# Fitting a nanobody to the helices of a DUF1330 protein

Let us begin with the surface that the nanobody covered. Our target was a bacterial DUF1330 domain-containing protein, and the site lay across helices from two separate stretches of its chain. Picture a nonpolar patch of alanine, leucine, isoleucine and proline, with charged and polar side chains alongside. Every structure and outcome here was predicted by computer, and none was measured in an assay.

The target sequence: MPSYIVVDLTPINKEKLAEYSALAAETLAPFNGHFIAKGESQALHGDKPHPLKAILEFPDKESAINWYHSDAYQAIIPIREQAIQCQFHLL

The starting nanobody: EVQLVESGGGLVQPGRSLTLSCAASGFTFDIALMGWYRQAPGKQRELVAAIIYTIIVYADSVKGRFTISRDNAKNSIYLQMNSLRPEDTALYYCAALSKDSDNKDYWGQGTQVTVSS

In silico complex, binder last:
């Protein structure tokens, strides 16, 4: 049963976003996570709180949760906070 | 008090090697995101390499030539720079970011690397 993490984000620092993105990508492999979609979203209905969206896929919900709380990912959250305003939701 | 002290810069000929060192204190080193940045005159500062736990990233321009490492016992990171080119000429900074540092980046004073005939 695949699980998904949906990220809504607004970039606030381009240099930090590039650094965060490179580091974050390296944290996914141990948990078999990968991006299945990312880009600028278009509102078909309702308000759009953030211009960009990314969707990660994991083999199951436990893998997604363990990735988010992993030592490696948690350690890069400070650079994430410099790079983007964001919301993470688990499906 | 956070302190980052770089060393190992100098003037070298193209194709040669240098090793930069950065000694750190004043924060929990083992959990810190550590990195090397460089800034050439008139250019924006750019990331060269970063390390946290077993995760390492490099700028595309230095992949295969530069190697970052860390020694937690000595609270230090290193940058081994091989096959140096004139384009690597810059002031090289050690940087740290940690949860213990209130999400604030800390920077050393920098060490100059000049690659010239």
């Amino acid at each position: 049963m695949p699980s998904y993490i949906v990220v809504d984000l607004t970039p606030i620092n381009k240099e930090k976003l590039a650094e965060y993105s490179a580091l974050a990508a390296e944290t996914l492999a141990p948990f078999n996570g990968h991006f299945i979609a990312k880009g600028e979203s278009q509102a078909l209905h309702g308000d759009k709180p953030h211009p960009l969206k990314a969707i990660l896929e994991f083999p199951d919900k436990e893998s997604a949760i363990n990735w988010y709380h992993s030592d490696a990912y948690q350690a890069i959250i400070p650079i994430r906070e410099q790079a983007i305003q964001c919301q993470f939701h688990l499906l | 008090e956070v302190q980052l002290v770089e060393s190992g810069g100098g003037l070298v000929q193209p194709g040669r090697s240098l090793t930069l060192s950065c000694a750190a204190s004043g924060f929990t080193f083992d959990i810190a995101l550590m990195g090397w940045y460089r800034q050439a005159p008139g250019k924006q500062r750019e990331l060269v390499a970063a390390i946290i736990y077993t995760i390492i990233v490099y700028a595309d321009s230095v992949k295969g030539r530069f190697t970052i490492s860390r020694d937690n016992a000595k609270n230090s990171i290193y940058l081994q720079m091989n096959s140096l080119r004139p384009e690597d000429t810059a002031l090289y900074y050690c940087a740290a970011l940690s949860k213990d540092s209130d999400n604030k980046d800390y920077w050393g004073q920098g060490t100059q690397v000049t690659v010239s005939s």

Residues were numbered sequentially along each chain, without an antibody numbering scheme. At the outset, the binder's CDR1 placed L33 against target L23 and I79. In the framework, Y37 and L47 met target E19, the tyrosine with a hydrogen bond. CDR2 spanned both helical stretches, while CDR3 covered target P78 and I79 and made polar contacts with K16 and Q82. In each round, a script made one replacement in the best design so far, which I will call the current lead.

## 1. I55H

We start in CDR2, where binder I55 rested against target E26. Histidine in its place was predicted to weaken binding greatly. The model could not place this variant with confidence, so I can only suggest that a polar ring was a poor substitute for a branched hydrocarbon.

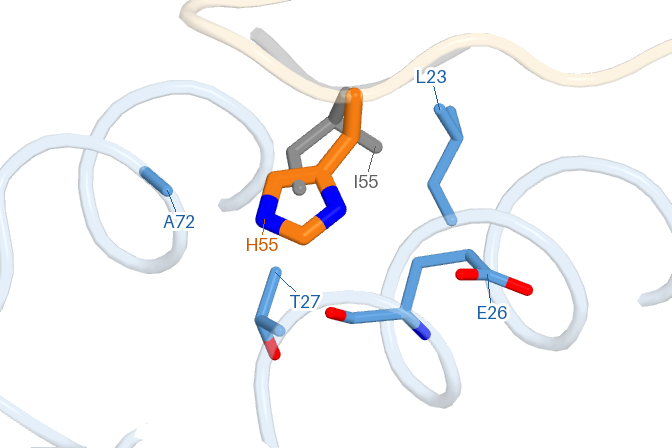
I55H laid onto the earlier design's pose near target L23, E26 and T27, with the old side chain gray, the new one orange and target residues blue. Here and below, any dashes link polar atoms that lie close in one sampled model; the text counts only contacts that most of the models share.

## 2. Y53A

Nearby, binder Y53 lay across target D71, A72 and A75, and this round cut it back to alanine. That was expected to hurt badly. No reliable arrangement of the complex emerged, probably because a methyl group could not cover the helix as the ring had.

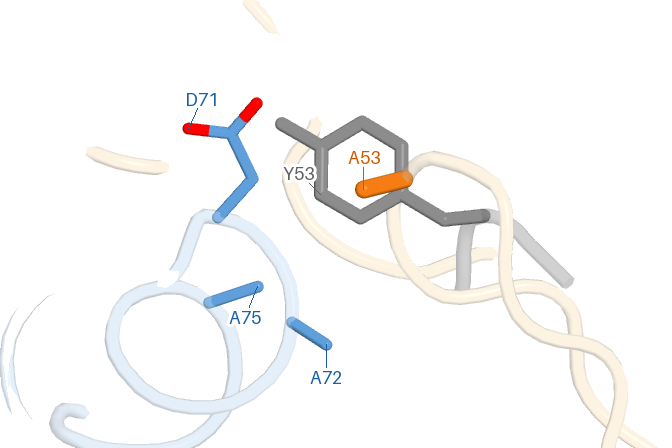
Y53A with target D71, A72 and A75.

## 3. L33I

In CDR1, isoleucine replaced the leucine that touched target L23 and I79. By the model, the variant was less likely to bind, and its position on the target was uncertain. These side chains are isomers, which suggested that the location of the branch mattered.

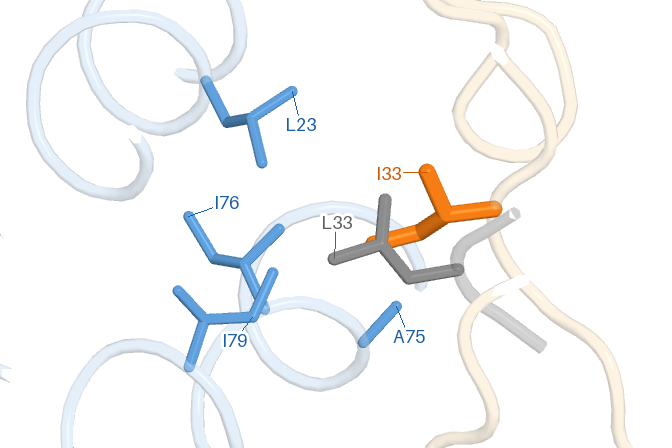
L33I with target L23, A75, I76 and I79.

## 4. Y53F

This replacement removed only the hydroxyl from the binder's ring over target D71, A72 and A75. Predicted binding was essentially unchanged, and the current lead kept its tyrosine. Phenylalanine met the same residues, so the ring appeared to do the work.

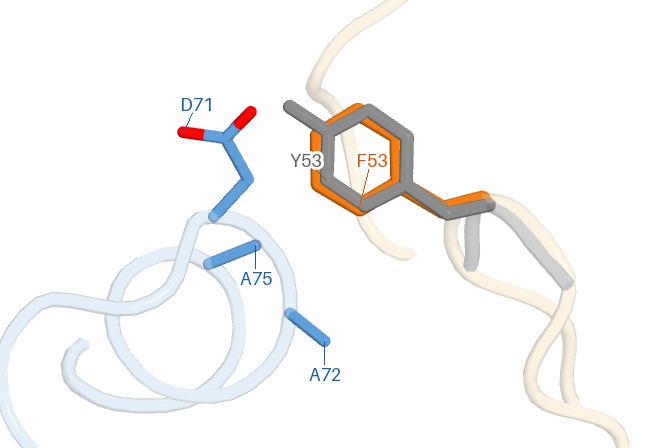
Y53F with target D71, A72 and A75.

## 5. L33Y

Back at binder L33, against target L23 and I79, the next replacement was tyrosine. Predicted binding fell sharply, and the model found no convincing fit. Taken with round 3, this pointed to a space that suited leucine's shape and had little room for a ring.

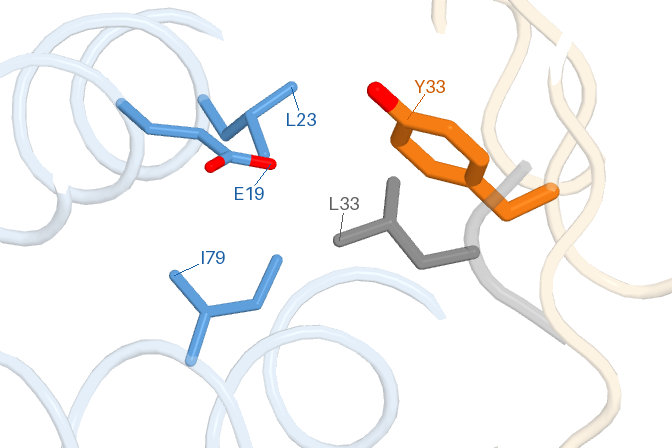
L33Y with target E19, L23 and I79.

## 6. I52W

The binder's I52, in CDR2, leaned on target A75 and was exchanged for tryptophan. The model made this variant far less likely to bind. There was no dependable structure to inspect, but the large indole may have held the loop away from the helix.

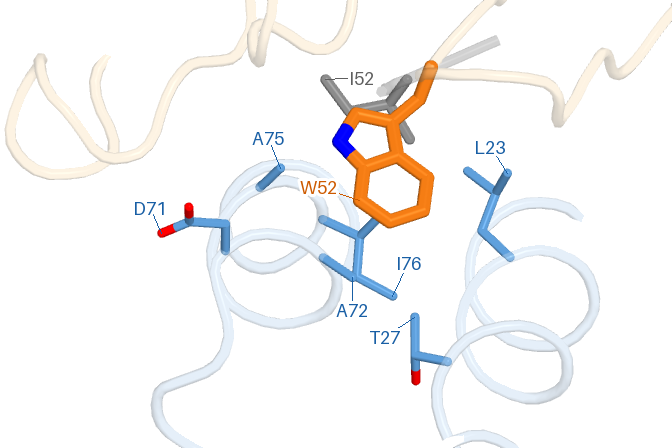
I52W with target L23, T27, D71, A72, A75 and I76.

## 7. L97F

Now to CDR3, where phenylalanine replaced L97, a residue seated on target P78 and I79. A large loss of binding was predicted, and the complex was poorly defined. Since both side chains are nonpolar, crowding was a plausible cause.

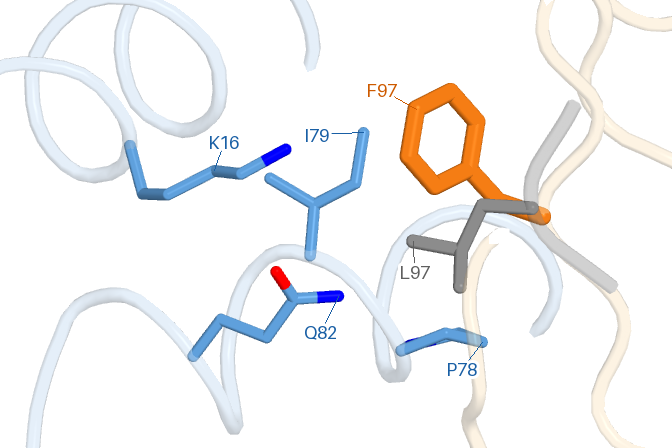
L97F with target K16, P78, I79 and Q82.

## 8. L97T

The same binder leucine, on target P78 and I79, next became threonine. This was predicted to strengthen binding greatly, and the variant became the current lead. T97 still reached both target residues, so the contacts alone did not explain the gain. Notice the order, though: threonine, then leucine, then phenylalanine. A smaller side chain may have let CDR3 settle more comfortably against the helix.

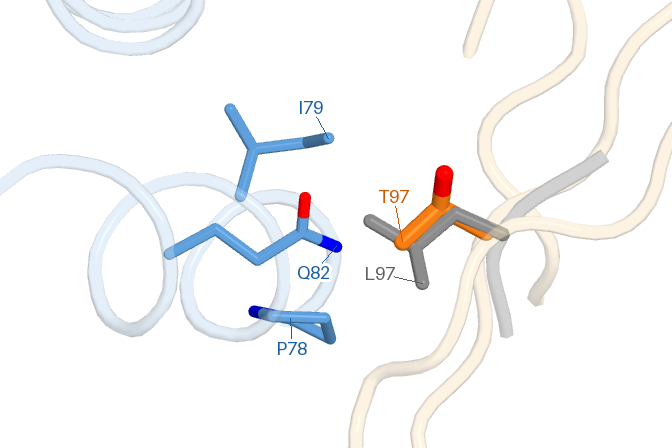
L97T with target P78, I79 and Q82.

## 9. S98P

With T97 in place, its CDR3 neighbor S98, which only grazed target P78, was changed to proline. The replacement was expected to hurt severely, and it left the binder without a trustworthy placement. Proline restricts the backbone, and perhaps this design could not accommodate the resulting loop shape.

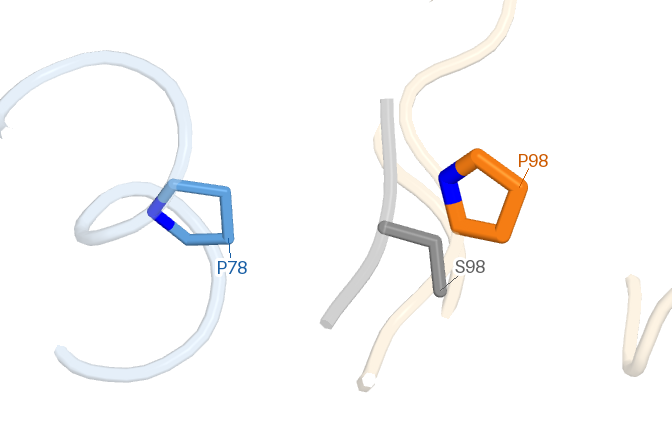
S98P with target P78.

## 10. N103K

Further along CDR3, N103 touched target P78 and made a backbone hydrogen bond to Q82. With lysine there, the design was much less likely to bind, by the model. K103 kept the P78 contact and formed a salt bridge with target E81, but the bond to Q82 was gone. A salt bridge exposed to water often contributes little, and this one may have been poor compensation for a bond that positioned the loop.

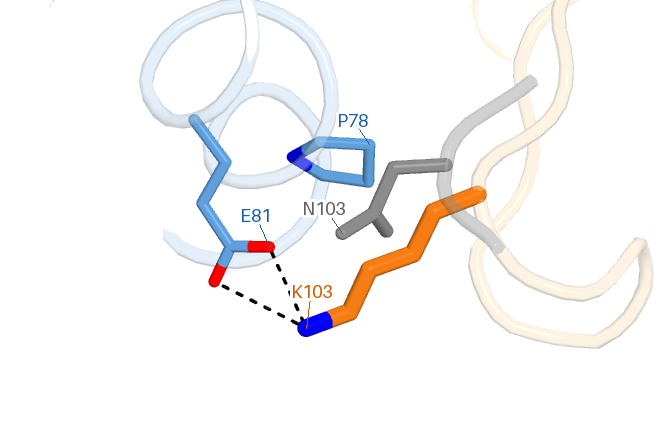
N103K with target P78 and E81.

## 11. I52V

Here binder I52, the contact for target A75, was shortened to valine. The change was expected to help, and it joined L97T in the current lead. V52 only brushed target A75 and I76, so lighter contact came with a better prediction. As the tryptophan result also suggested, space was probably tight, and less bulk may have let the neighboring residues sit better.

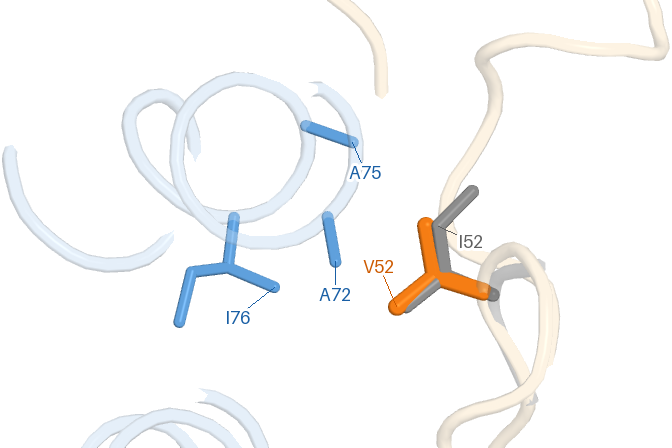
I52V with target A72, A75 and I76.

## 12. K104E

This round reversed the charge of K104, a CDR3 residue that scarcely reached target Q82. The model saw no real difference in binding, and lysine stayed. Glutamate made the same faint contact, as one might expect at the fringe of an interface.

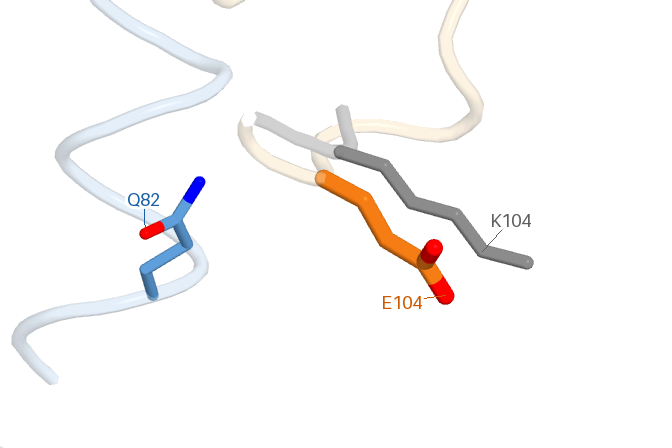
K104E with target Q82.

## 13. V52E

Glutamate then replaced binder V52, which sat lightly against target A75 and I76. Binding was predicted to be far weaker, with no clear docking arrangement. The likely cost was pushing a longer, charged side chain into cramped, nonpolar surroundings.

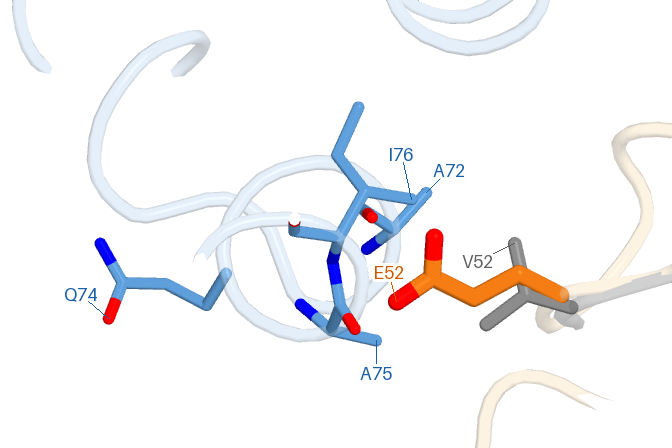
V52E laid onto the earlier design's pose, with target A72, Q74, A75 and I76.

## 14. D105F

In CDR3, D105 formed a salt bridge with target K16 and a hydrogen bond with Q82. Replacing it with phenylalanine was expected to hurt. The ring lay against target P78, I79 and Q82, and binder L33 picked up target I76. However, the aspartate's polar links vanished, as did the backbone bond from binder N103 to Q82. The added nonpolar contact apparently did not repay those losses.

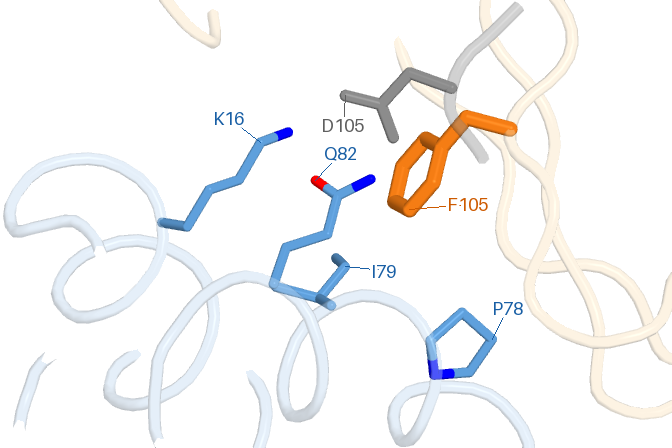
D105F with target K16, P78, I79 and Q82.

## 15. Y53A

Alanine again replaced the binder's tyrosine over target D71, A72 and A75, now in a design carrying V52 and T97. It was predicted to weaken binding, though by less than in round 2. This time there was a structure to read: A53 touched only A72, supporting the idea that the ring's breadth mattered.

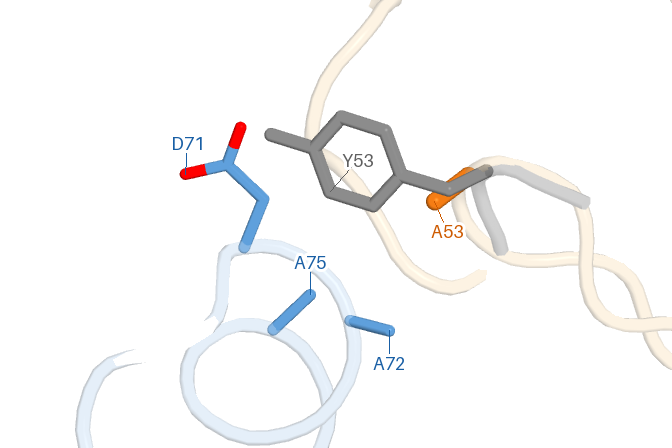
Y53A with target D71, A72 and A75.

## 16. D105G

Binder D105, the partner of target K16 and Q82, was next reduced to glycine. By the model, binding became less likely. G105 hardly met Q82, and contacts shifted elsewhere. Binder Y37 and R45 reached target E15, the arginine through a salt bridge, and binder A50 met E19. Meanwhile binder Y53 lost target A72, and binder K99 lost a hydrogen bond to target Q74. Both replacements at 105 gave up the aspartate's polar links, making that the simplest shared explanation.

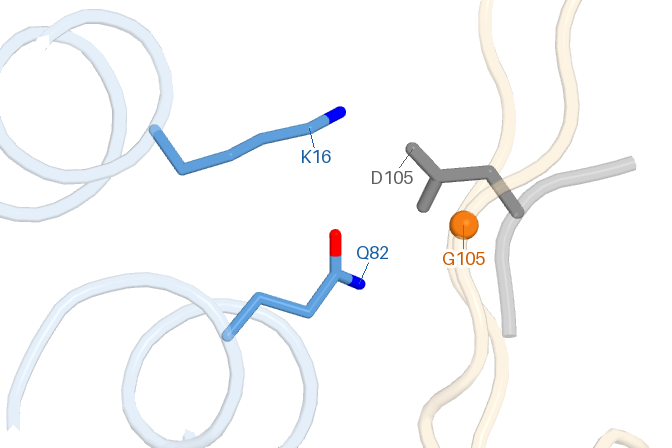
D105G with target K16 and Q82.

## 17. S98P

Proline was tried again at binder S98, on the edge of target P78. Now it was predicted to strengthen binding, and it was carried into the current lead. P98 still only skimmed P78, but binder N103 gained contact with target E81, while binder K99 let go of Q74 and P78.

The only sequence difference from round 9 was I52V, in another loop. Perhaps a stiffer CDR3 suited the way the binder sat once CDR2 was trimmed, although the contacts did not establish why the outcome reversed.

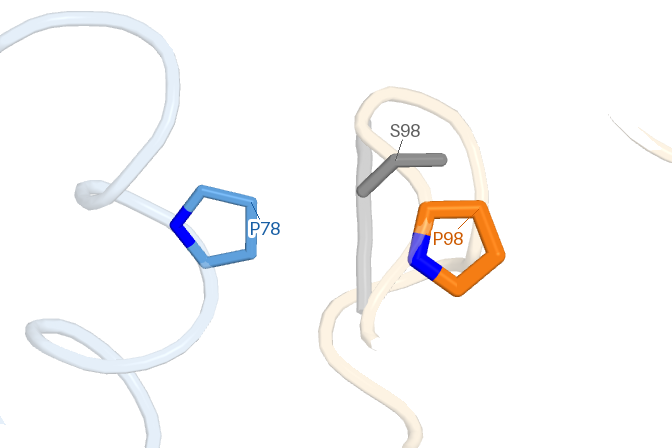
S98P with target P78.

## 18. Y53T

Threonine took the place of binder Y53, which still covered target D71, A72 and A75. The replacement was expected to hurt. T53 held on to D71 and A72 but missed A75, presumably because it lacked the reach of an aromatic ring.

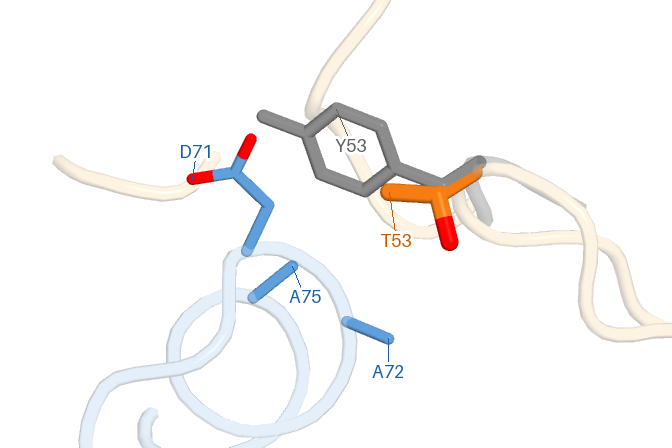
Y53T with target D71, A72 and A75.

## 19. V57Y

The binder's V57, in CDR2, nestled against target A22 and L23 and was changed to tyrosine. Predicted binding weakened, so valine remained. Y57 kept A22 but lost L23, while binder T97 regained a contact with target I79. The compact valine seemed the better match for this spot.

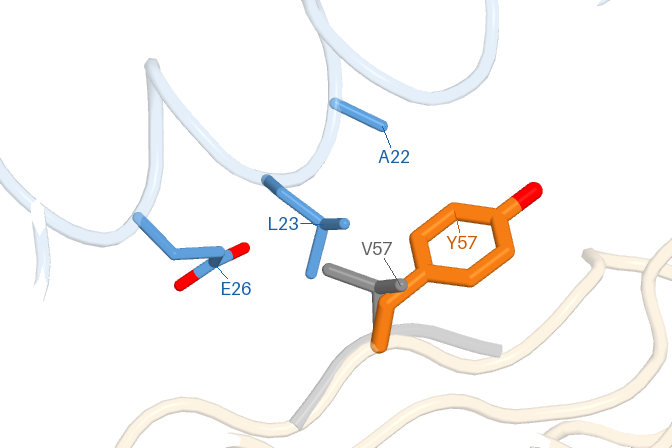
V57Y with target A22, L23 and E26.

## What this target wanted from a binder

The best design carried I52V, L97T and S98P. By the model, it was far more likely to bind than the start, and its interface was predicted with confidence.

Its sequence: EVQLVESGGGLVQPGRSLTLSCAASGFTFDIALMGWYRQAPGKQRELVAAIVYTIIVYADSVKGRFTISRDNAKNSIYLQMNSLRPEDTALYYCAATPKDSDNKDYWGQGTQVTVSS

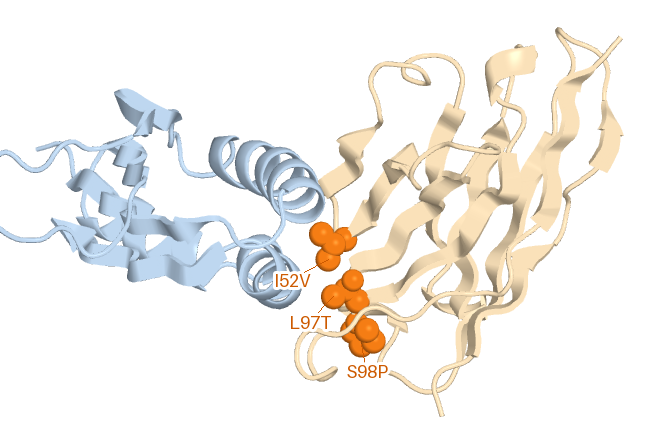
The whole final complex, with the target pale blue, the binder pale orange and the side chains that differ from the start as orange spheres.

So what should you take away? The predictions favored modestly sized nonpolar side chains across the helices: binder L33 on target L23 and I79, V57 on A22 and L23, and I55 on E26 and T27. They favored an aromatic ring at binder position 53, either tyrosine or phenylalanine, spanning target D71, A72 and A75. At positions 52 and 97 they preferred the smallest residues tried, valine and threonine.

Among the polar contacts, they favored keeping binder D105 paired with target K16 and Q82, along with the backbone bond from binder N103 to Q82. Framework Y37 and L47 remained on target E19, though neither was varied.

The predictions argued against rings at binder positions 33, 52, 55, 57 and 97, a negative charge at 52, a short side chain at 53, and trading the existing polar links for new contacts. Proline at 98 was favored only alongside V52, a reminder to judge each replacement in the design that carries it.